# Designing a nanobody against a Dabb family protein

The target is a Dabb family protein from Kiritimatiellota, and the sequence used here may be a single domain of it.

Target sequence: MIKHIVIWTMKEEATLEQKTEMKNRLEALDGKVSELRKIEVGIDDDSGTISLTSEFDSIDDLNAYQEHPDHQAVVGLVRTLVCSRIACDYTA

The binder is a nanobody (VHH) of 120 residues, numbered sequentially along the chain rather than by an antibody scheme.

Starting design: QVKLQQSGGGLVQPGGSLRLSCAASESSLSIKYMGWYRQAPGNQRELVATISRSGIIYYADSVKGRFTISRDNAKNTVYLQMNNLEPGDTAVYYCNLELKVSRRGSLFYWGQGTQVTVSS

The predicted pose of the binder on its target:
Amino acid sequence: MIKHIVIWTMKEEATLEQKTEMKNRLEALDGKVSELRKIEVGIDDDSGTISLTSEFDSIDDLNAYQEHPDHQAVVGLVRTLVCSRIACDYTA
Amino acid sequence: QVKLQQSGGGLVQPGGSLRLSCAASESSLSIKYMGWYRQAPGNQRELVATISRSGIIYYADSVKGRFTISRDNAKNTVYLQMNNLEPGDTAVYYCNLELKVSRRGSLFYWGQGTQVTVSS
């Protein structure tokens, strides 16, 4: 079991509507990308961050998810809204 | 501190071609992704194409077969060859890069924008 955790720092001008769209688009990958076992996205307006928690059976599955066209389309939106990204990947 | 310098835009007739370029100011960079976005008046900025360090390429459906993205790692430069241009391609084009600043961290940088206008 691979846990993939991401935290983005959001641009100051990103609106709640835009952040909600980002959350919804990311979570909609569930059921579209077979390698993705679980996904949850949280918005922390107080800190100006958005977090993603996701699960995969293997590193190969995580890599396949990241290369998937549906994921790359969503990341296209994400890049317009964020300043920085940090990730933590671990075996559980 | 990283600056992106864009060039190559302009006015072109339908069916014409343009090539955009975007160079990063720093020579010693670990660039995970480079890409092109565009924004037409009244619209949100939209993804056009991206290319990873390992050469994985993504194109938006609206530009597949007409646009080609490439990168020159020695020059930290990304290119967009735009062929068979249509009026709907009129927009300000922005380059973007995802700079790896630590093993797990990235920062994102944007170019200043270049106007592309397709009109008869």

The site on the target has a helical part (E67, P69, Q72, A73, V75, G76, R79 and T80) and a strand running from C83 to A87, with K11 and V82 in loops. At the start, the binder's CDR3 lies along the strand, while its framework, CDR1 and CDR2 meet the helical part.

All structures and binding effects here are computed, not measured. Each step changes the reference, meaning the best design so far, and is compared with it.

## Step 1: R104G and F108G

Our model suggests that R104G with F108G greatly hinders recognition of the target. Both positions are in CDR3. In the reference, R104 makes a backbone hydrogen bond with target A87, rests against it, and forms a salt bridge with target D89. F108 touches target R79, V82, C83, S84 and R85, and its backbone bonds to that of C83.

The variant has no reliable modelled position on the target. Glycine removes both side chains and loosens the backbone, which probably undermines the pairing with the strand. We cannot divide the loss between the two changes, and neither is kept.

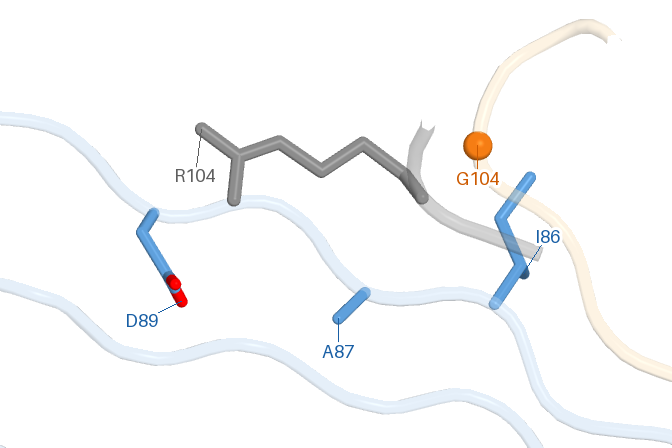
R104G near target I86, A87 and D89, with the variant laid onto the earlier design's pose; close-ups show the old side chain in gray, the new one in orange and target residues in blue. These views use one predicted model apiece and draw its polar contacts as dashes; the text follows the consensus of the predictions, so the two can differ.

## Step 2: G105L

If the binder undergoes G105L, its complex is predicted to form about as readily as before. G105, in CDR3, only grazes target R85 and I86. Leucine extends this light contact to S84, while neighbouring R104 loses its packing on target A87 and its salt bridge with D89. A small gain may be offsetting a small loss. The reference stays as it is.

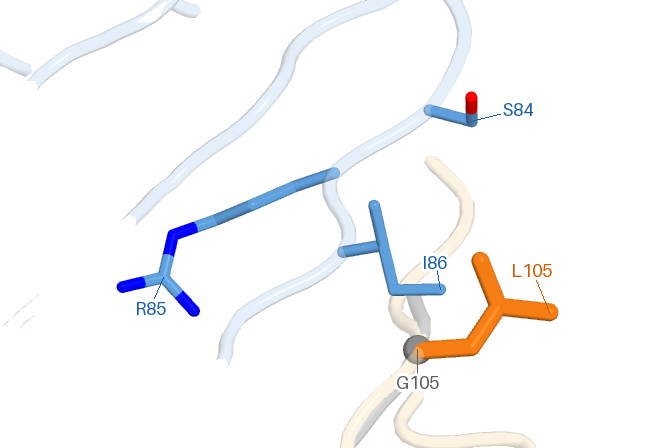
G105L beside target S84, R85 and I86.

## Step 3: Y58L

The predicted affinity conferred by Y58L trails that of the reference. Y58, in CDR2, lies across target P69, Q72 and A73, whereas leucine reaches only Q72. A flat aromatic ring can cover more of a helix surface than a shorter, branched side chain, and that lost coverage is the likely cost. New packing between binder R104 and target D89 does not make up for it, so Y58 stays.

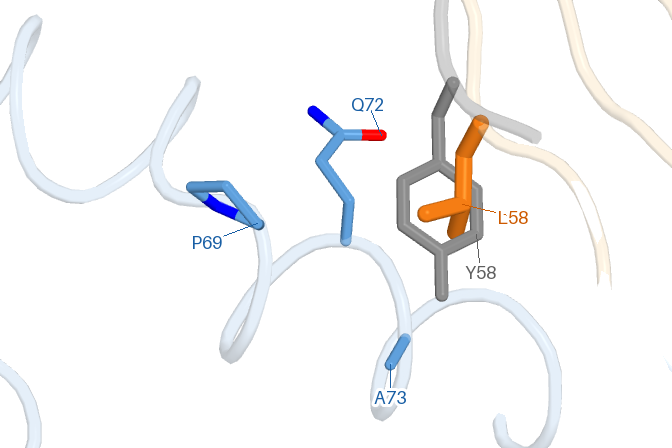
Y58L with target P69, Q72 and A73.

## Step 4: Y33K and F108V

With Y33K and F108V together, predicted binding suffers badly. Y33, in CDR1, and F108 both rest against target R79, and the model cannot place the variant with confidence. Lysine would bring a positive charge near that arginine, and valine is probably too small to span the surface from R79 to R85 that phenylalanine covers. Either could be responsible, and both are discarded.

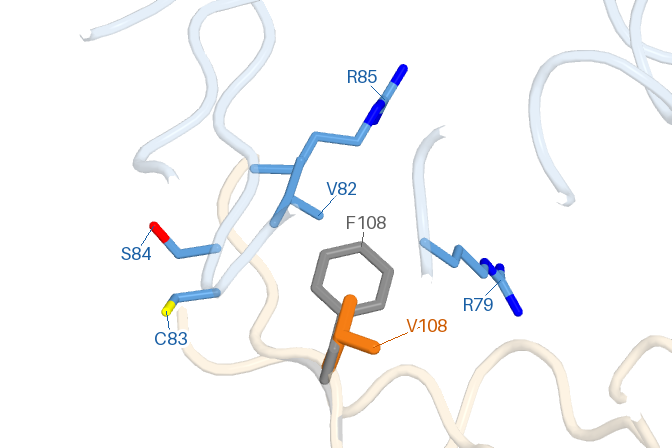
F108V with target R79, V82, C83, S84 and R85.

## Step 5: Y33F and I56E

In the Y33F and I56E variant, the modelled bond with the target is weaker than in the reference. F33 still leans on target R79, as tyrosine does. In CDR2, however, I56 packs against target E67, and glutamate replaces that contact with two negative charges close together. Repulsion is the likelier explanation, although a role for the missing tyrosine hydroxyl cannot be excluded. Neither change is kept.

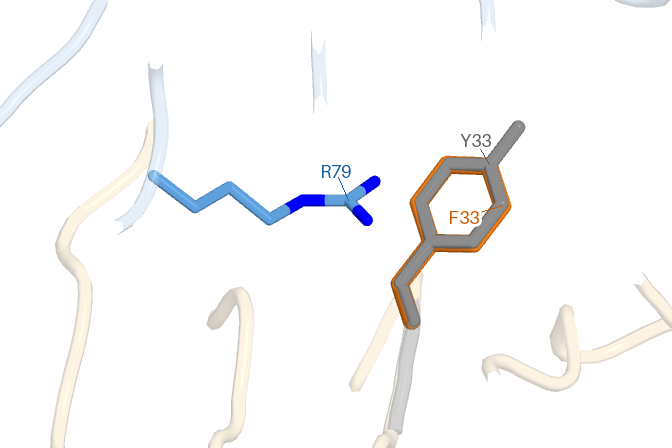
Y33F beside target R79.

## Step 6: S106E

Our model suggests that S106E has little effect on recognition of the target. S106, in CDR3, makes a backbone hydrogen bond with target R85. Glutamate preserves it and adds a salt bridge to the same arginine, but the bridge between binder R104 and target D89 disappears. Trading one ion pair for another may explain the even result. Serine stays.

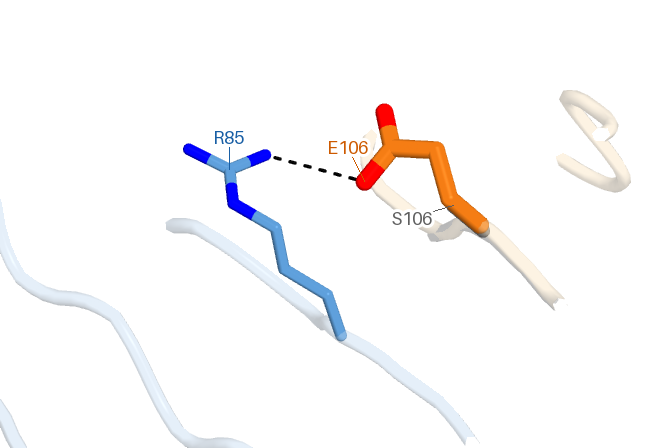
S106E beside target R85.

## Step 7: N96D

If the binder undergoes N96D, its complex is expected to form less readily. N96, in CDR3, just brushes target R79. Aspartate forms a salt bridge with it, while binder Y33 loses its packing on that arginine.

Opposite charges do not guarantee a gain. A charged group must shed water to enter an interface, and this cost, together with the lost aromatic contact, may outweigh the new bridge. The change is dropped.

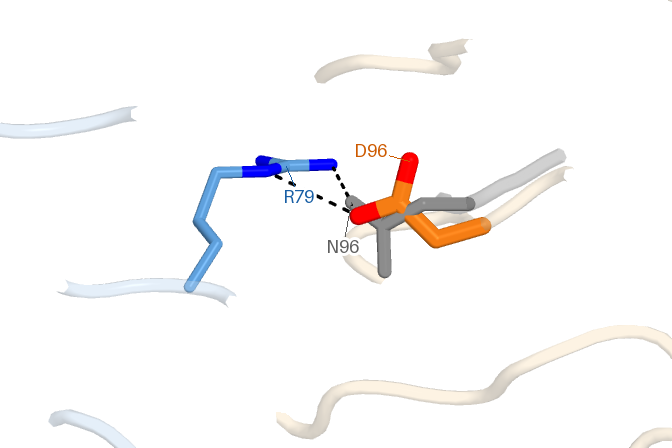
N96D beside target R79.

## Step 8: S106K and F108Y

The computed affinity conferred by S106K with F108Y falls far below that of the reference. No dependable pose emerges, so we can reason only from the old contacts. Lysine at 106 would sit beside positively charged target R85. Tyrosine at 108 would add a hydroxyl to a ring already fitted against target R79 and V82 through R85, where it may lack room or a partner. These explanations cannot be separated, and the reference is unchanged.

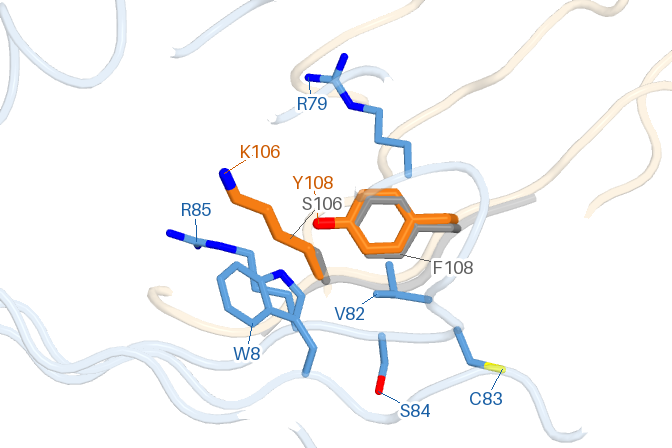
F108Y and S106K with target W8, R79, V82, C83, S84 and R85.

## Step 9: E98Y

With E98Y, predicted binding suffers severely. E98, in CDR3, forms a salt bridge with target R79, and with tyrosine in its place the model finds no convincing arrangement of the complex. This single change removes a negative charge and introduces a bulky ring. Lost attraction, crowding or both could account for the result. E98 is retained.

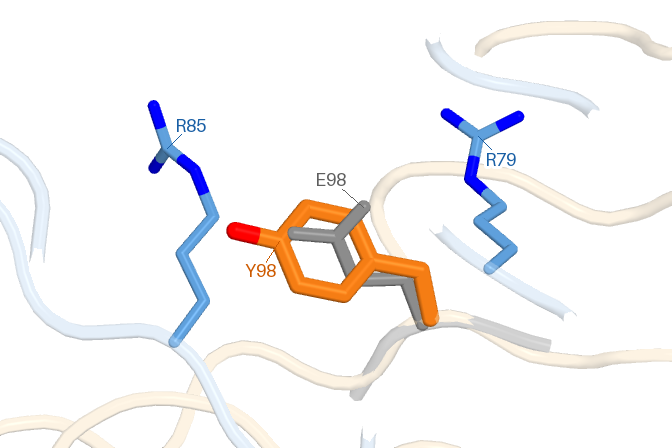
E98Y near target R79 and R85, with the variant laid onto the earlier design's pose.

## Step 10: Y58R and S106E

In the Y58R and S106E variant, the predicted bond with the target is much weaker than in the reference. The complex cannot be modelled with confidence. S106E alone, beside target R85, is roughly neutral in step 6, so suspicion falls on Y58R, though the changes could interact. A flexible, charged arginine is probably a poor substitute for the ring covering target P69, Q72 and A73. Neither change is kept.

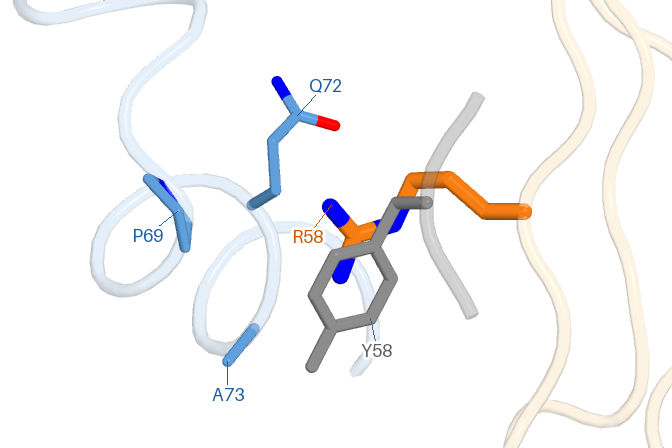
Y58R with target P69, Q72 and A73.

## Step 11: N96M and R104T

Our model suggests that N96M with R104T enhances recognition of the target. Methionine packs against target R79, which asparagine hardly reaches. Arginine has a hydrocarbon stretch beneath its charged tip, and a flexible nonpolar side chain may suit it better than the aspartate of step 7.

T104 keeps the backbone hydrogen bond and packing with target A87 but gives up the salt bridge with D89, so that bridge appears dispensable. Neither change is tested alone, and the credit belongs to the pair. This variant becomes the reference.

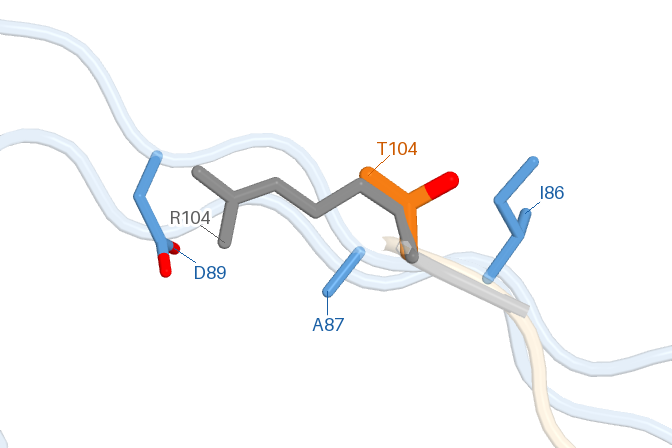
R104T with target I86, A87 and D89.

## Step 12: G105L

If the new reference undergoes G105L, its complex is predicted to form more readily. As in step 2, leucine lightly touches target S84, R85 and I86, where glycine grazes only the last two. These contacts alone do not explain the different outcome.

The background now contains M96 and T104, so there is no R104 salt bridge to lose. Replacing glycine may also steady the loop. A change's value can depend on its neighbours, and this time L105 is carried forward.

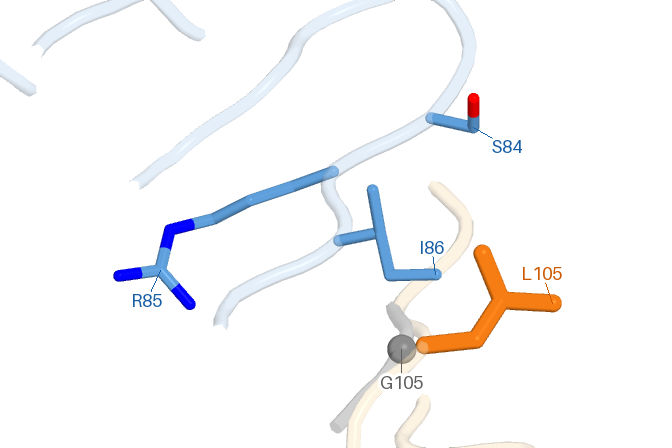
G105L with target S84, R85 and I86.

## Step 13: L29F

The predicted affinity conferred by L29F roughly equals that of the reference. Neither leucine nor phenylalanine at this CDR1 position makes lasting contact with the target, so the larger side chain seems to have nothing to add. L29 stays.

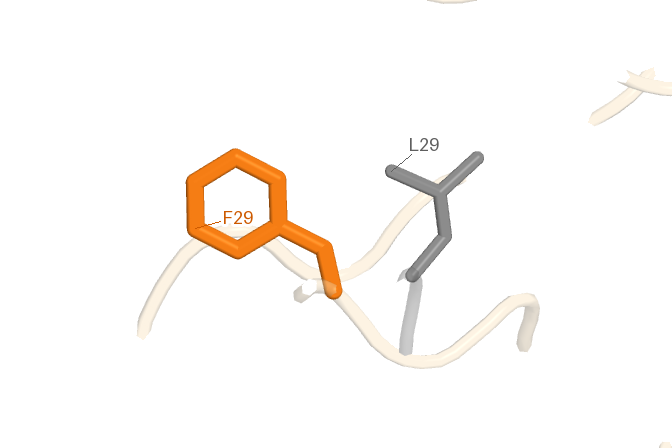
L29F, with no target residue close enough to be drawn.

## Step 14: Y58T and T104K

With Y58T and T104K together, modelled binding suffers greatly. Threonine at 58 touches only target Q72, losing P69 and A73. Lysine at 104 keeps the backbone bond to target A87, packs against it, and forms a salt bridge with D89.

Position 104 gains contacts, yet the design fares worse. Together with step 3, this points toward the missing tyrosine ring, although lysine may carry a cost of its own. Both changes are discarded.

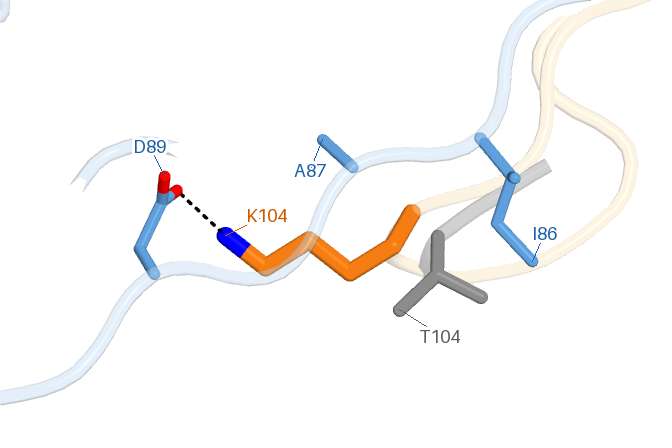
T104K with target I86, A87 and D89.

## Step 15: I56V

In the I56V variant, the predicted bond with the target is about as strong as in the reference. Valine is one carbon smaller than isoleucine and still rests against target E67. This CDR2 position appears to tolerate a modest trim that leaves it uncharged. With no clear gain, I56 stays.

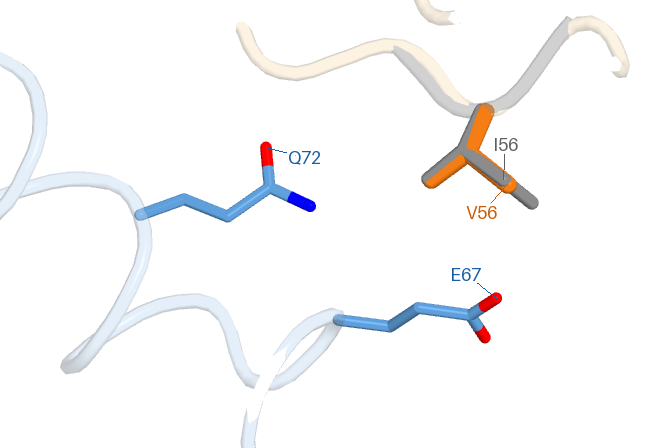
I56V near target E67 and Q72.

## Step 16: K32N and L107K

Our model suggests that K32N with L107K improves recognition of the target. K32, in CDR1, holds a positive charge close to target R85, whereas asparagine is neutral and makes no persistent contact. In CDR3, L107 packs against target S84, while lysine only skims C83 and S84.

Elsewhere, binder F108 loses its packing on target C83 but regains its backbone hydrogen bond with that residue. The salt bridge from binder E98 to target R79 also disappears, which hints that step 9 involves more than a lost bridge. Relief of repulsion is a plausible source of the gain, but neither change is isolated. Both enter the reference.

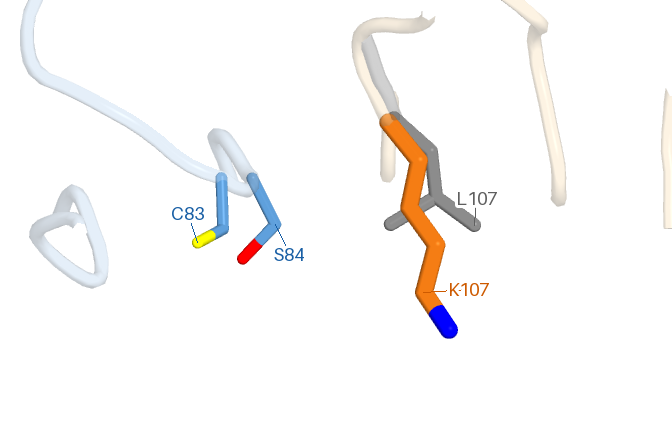
L107K beside target C83 and S84.

## Step 17: L105F

If the binder undergoes L105F, its complex is expected to form about as readily as before. Phenylalanine at this CDR3 position packs against target S84, R85 and I86, which leucine touches only lightly. The contacts do not explain why fuller packing brings no clear benefit. L105 stays.

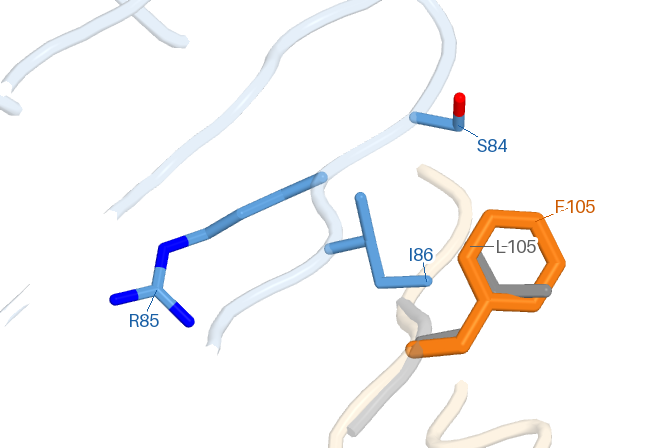
L105F with target S84, R85 and I86.

## The resulting design

The best design is the one from step 16, carrying K32N, N96M, R104T, G105L and L107K. Its predicted binding is far better than that of the starting design, and its interface is modelled with confidence.

Final design: QVKLQQSGGGLVQPGGSLRLSCAASESSLSINYMGWYRQAPGNQRELVATISRSGIIYYADSVKGRFTISRDNAKNTVYLQMNNLEPGDTAVYYCMLELKVSRTLSKFYWGQGTQVTVSS

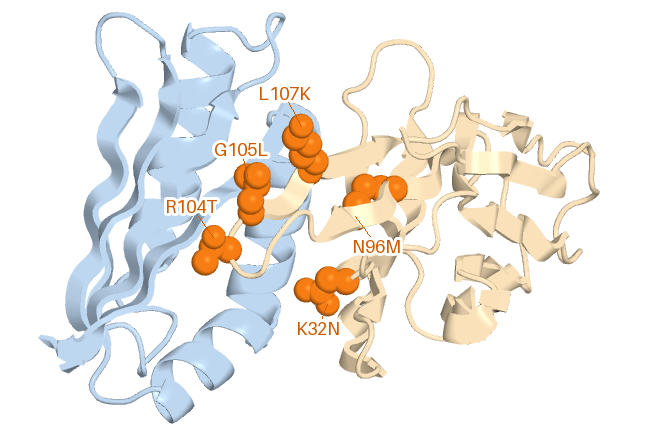
The whole final complex, with the target in pale blue, the binder in pale orange and side chains that differ from the start as orange spheres.

## What this target wants from a binder

Along the target strand, the predictions favor a CDR3 that pairs through its backbone: binder T104 with A87, S106 with R85, and F108 with C83. Phenylalanine at 108 also reaches target R79, V82, S84 and R85. Every variant replacing it fares far worse, although each has a second change. At 105, leucine is favored over glycine once M96 and T104 are present, and phenylalanine does about as well.

On the helical part, the predictions favor aromatic and nonpolar packing. Binder Y33, M96, F108 and W110 surround target R79, and Y33 also hydrogen-bonds to Q72. Y58 covers target P69, Q72 and A73, and isoleucine or valine at 56 meets E67. The framework residues Y37, L47 and W110, never varied here, cover target G76 and T80, with Y37 bonding to the backbone of G76.

The predictions argue against giving up the ring at 58 or replacing E98 with tyrosine. With less certainty, they discourage like charges near target E67, R79 and R85. Added salt bridges at binder positions 96, 104 and 106 bring no predicted gain in the variants tried, so the better-supported approach is to preserve backbone pairing and close packing.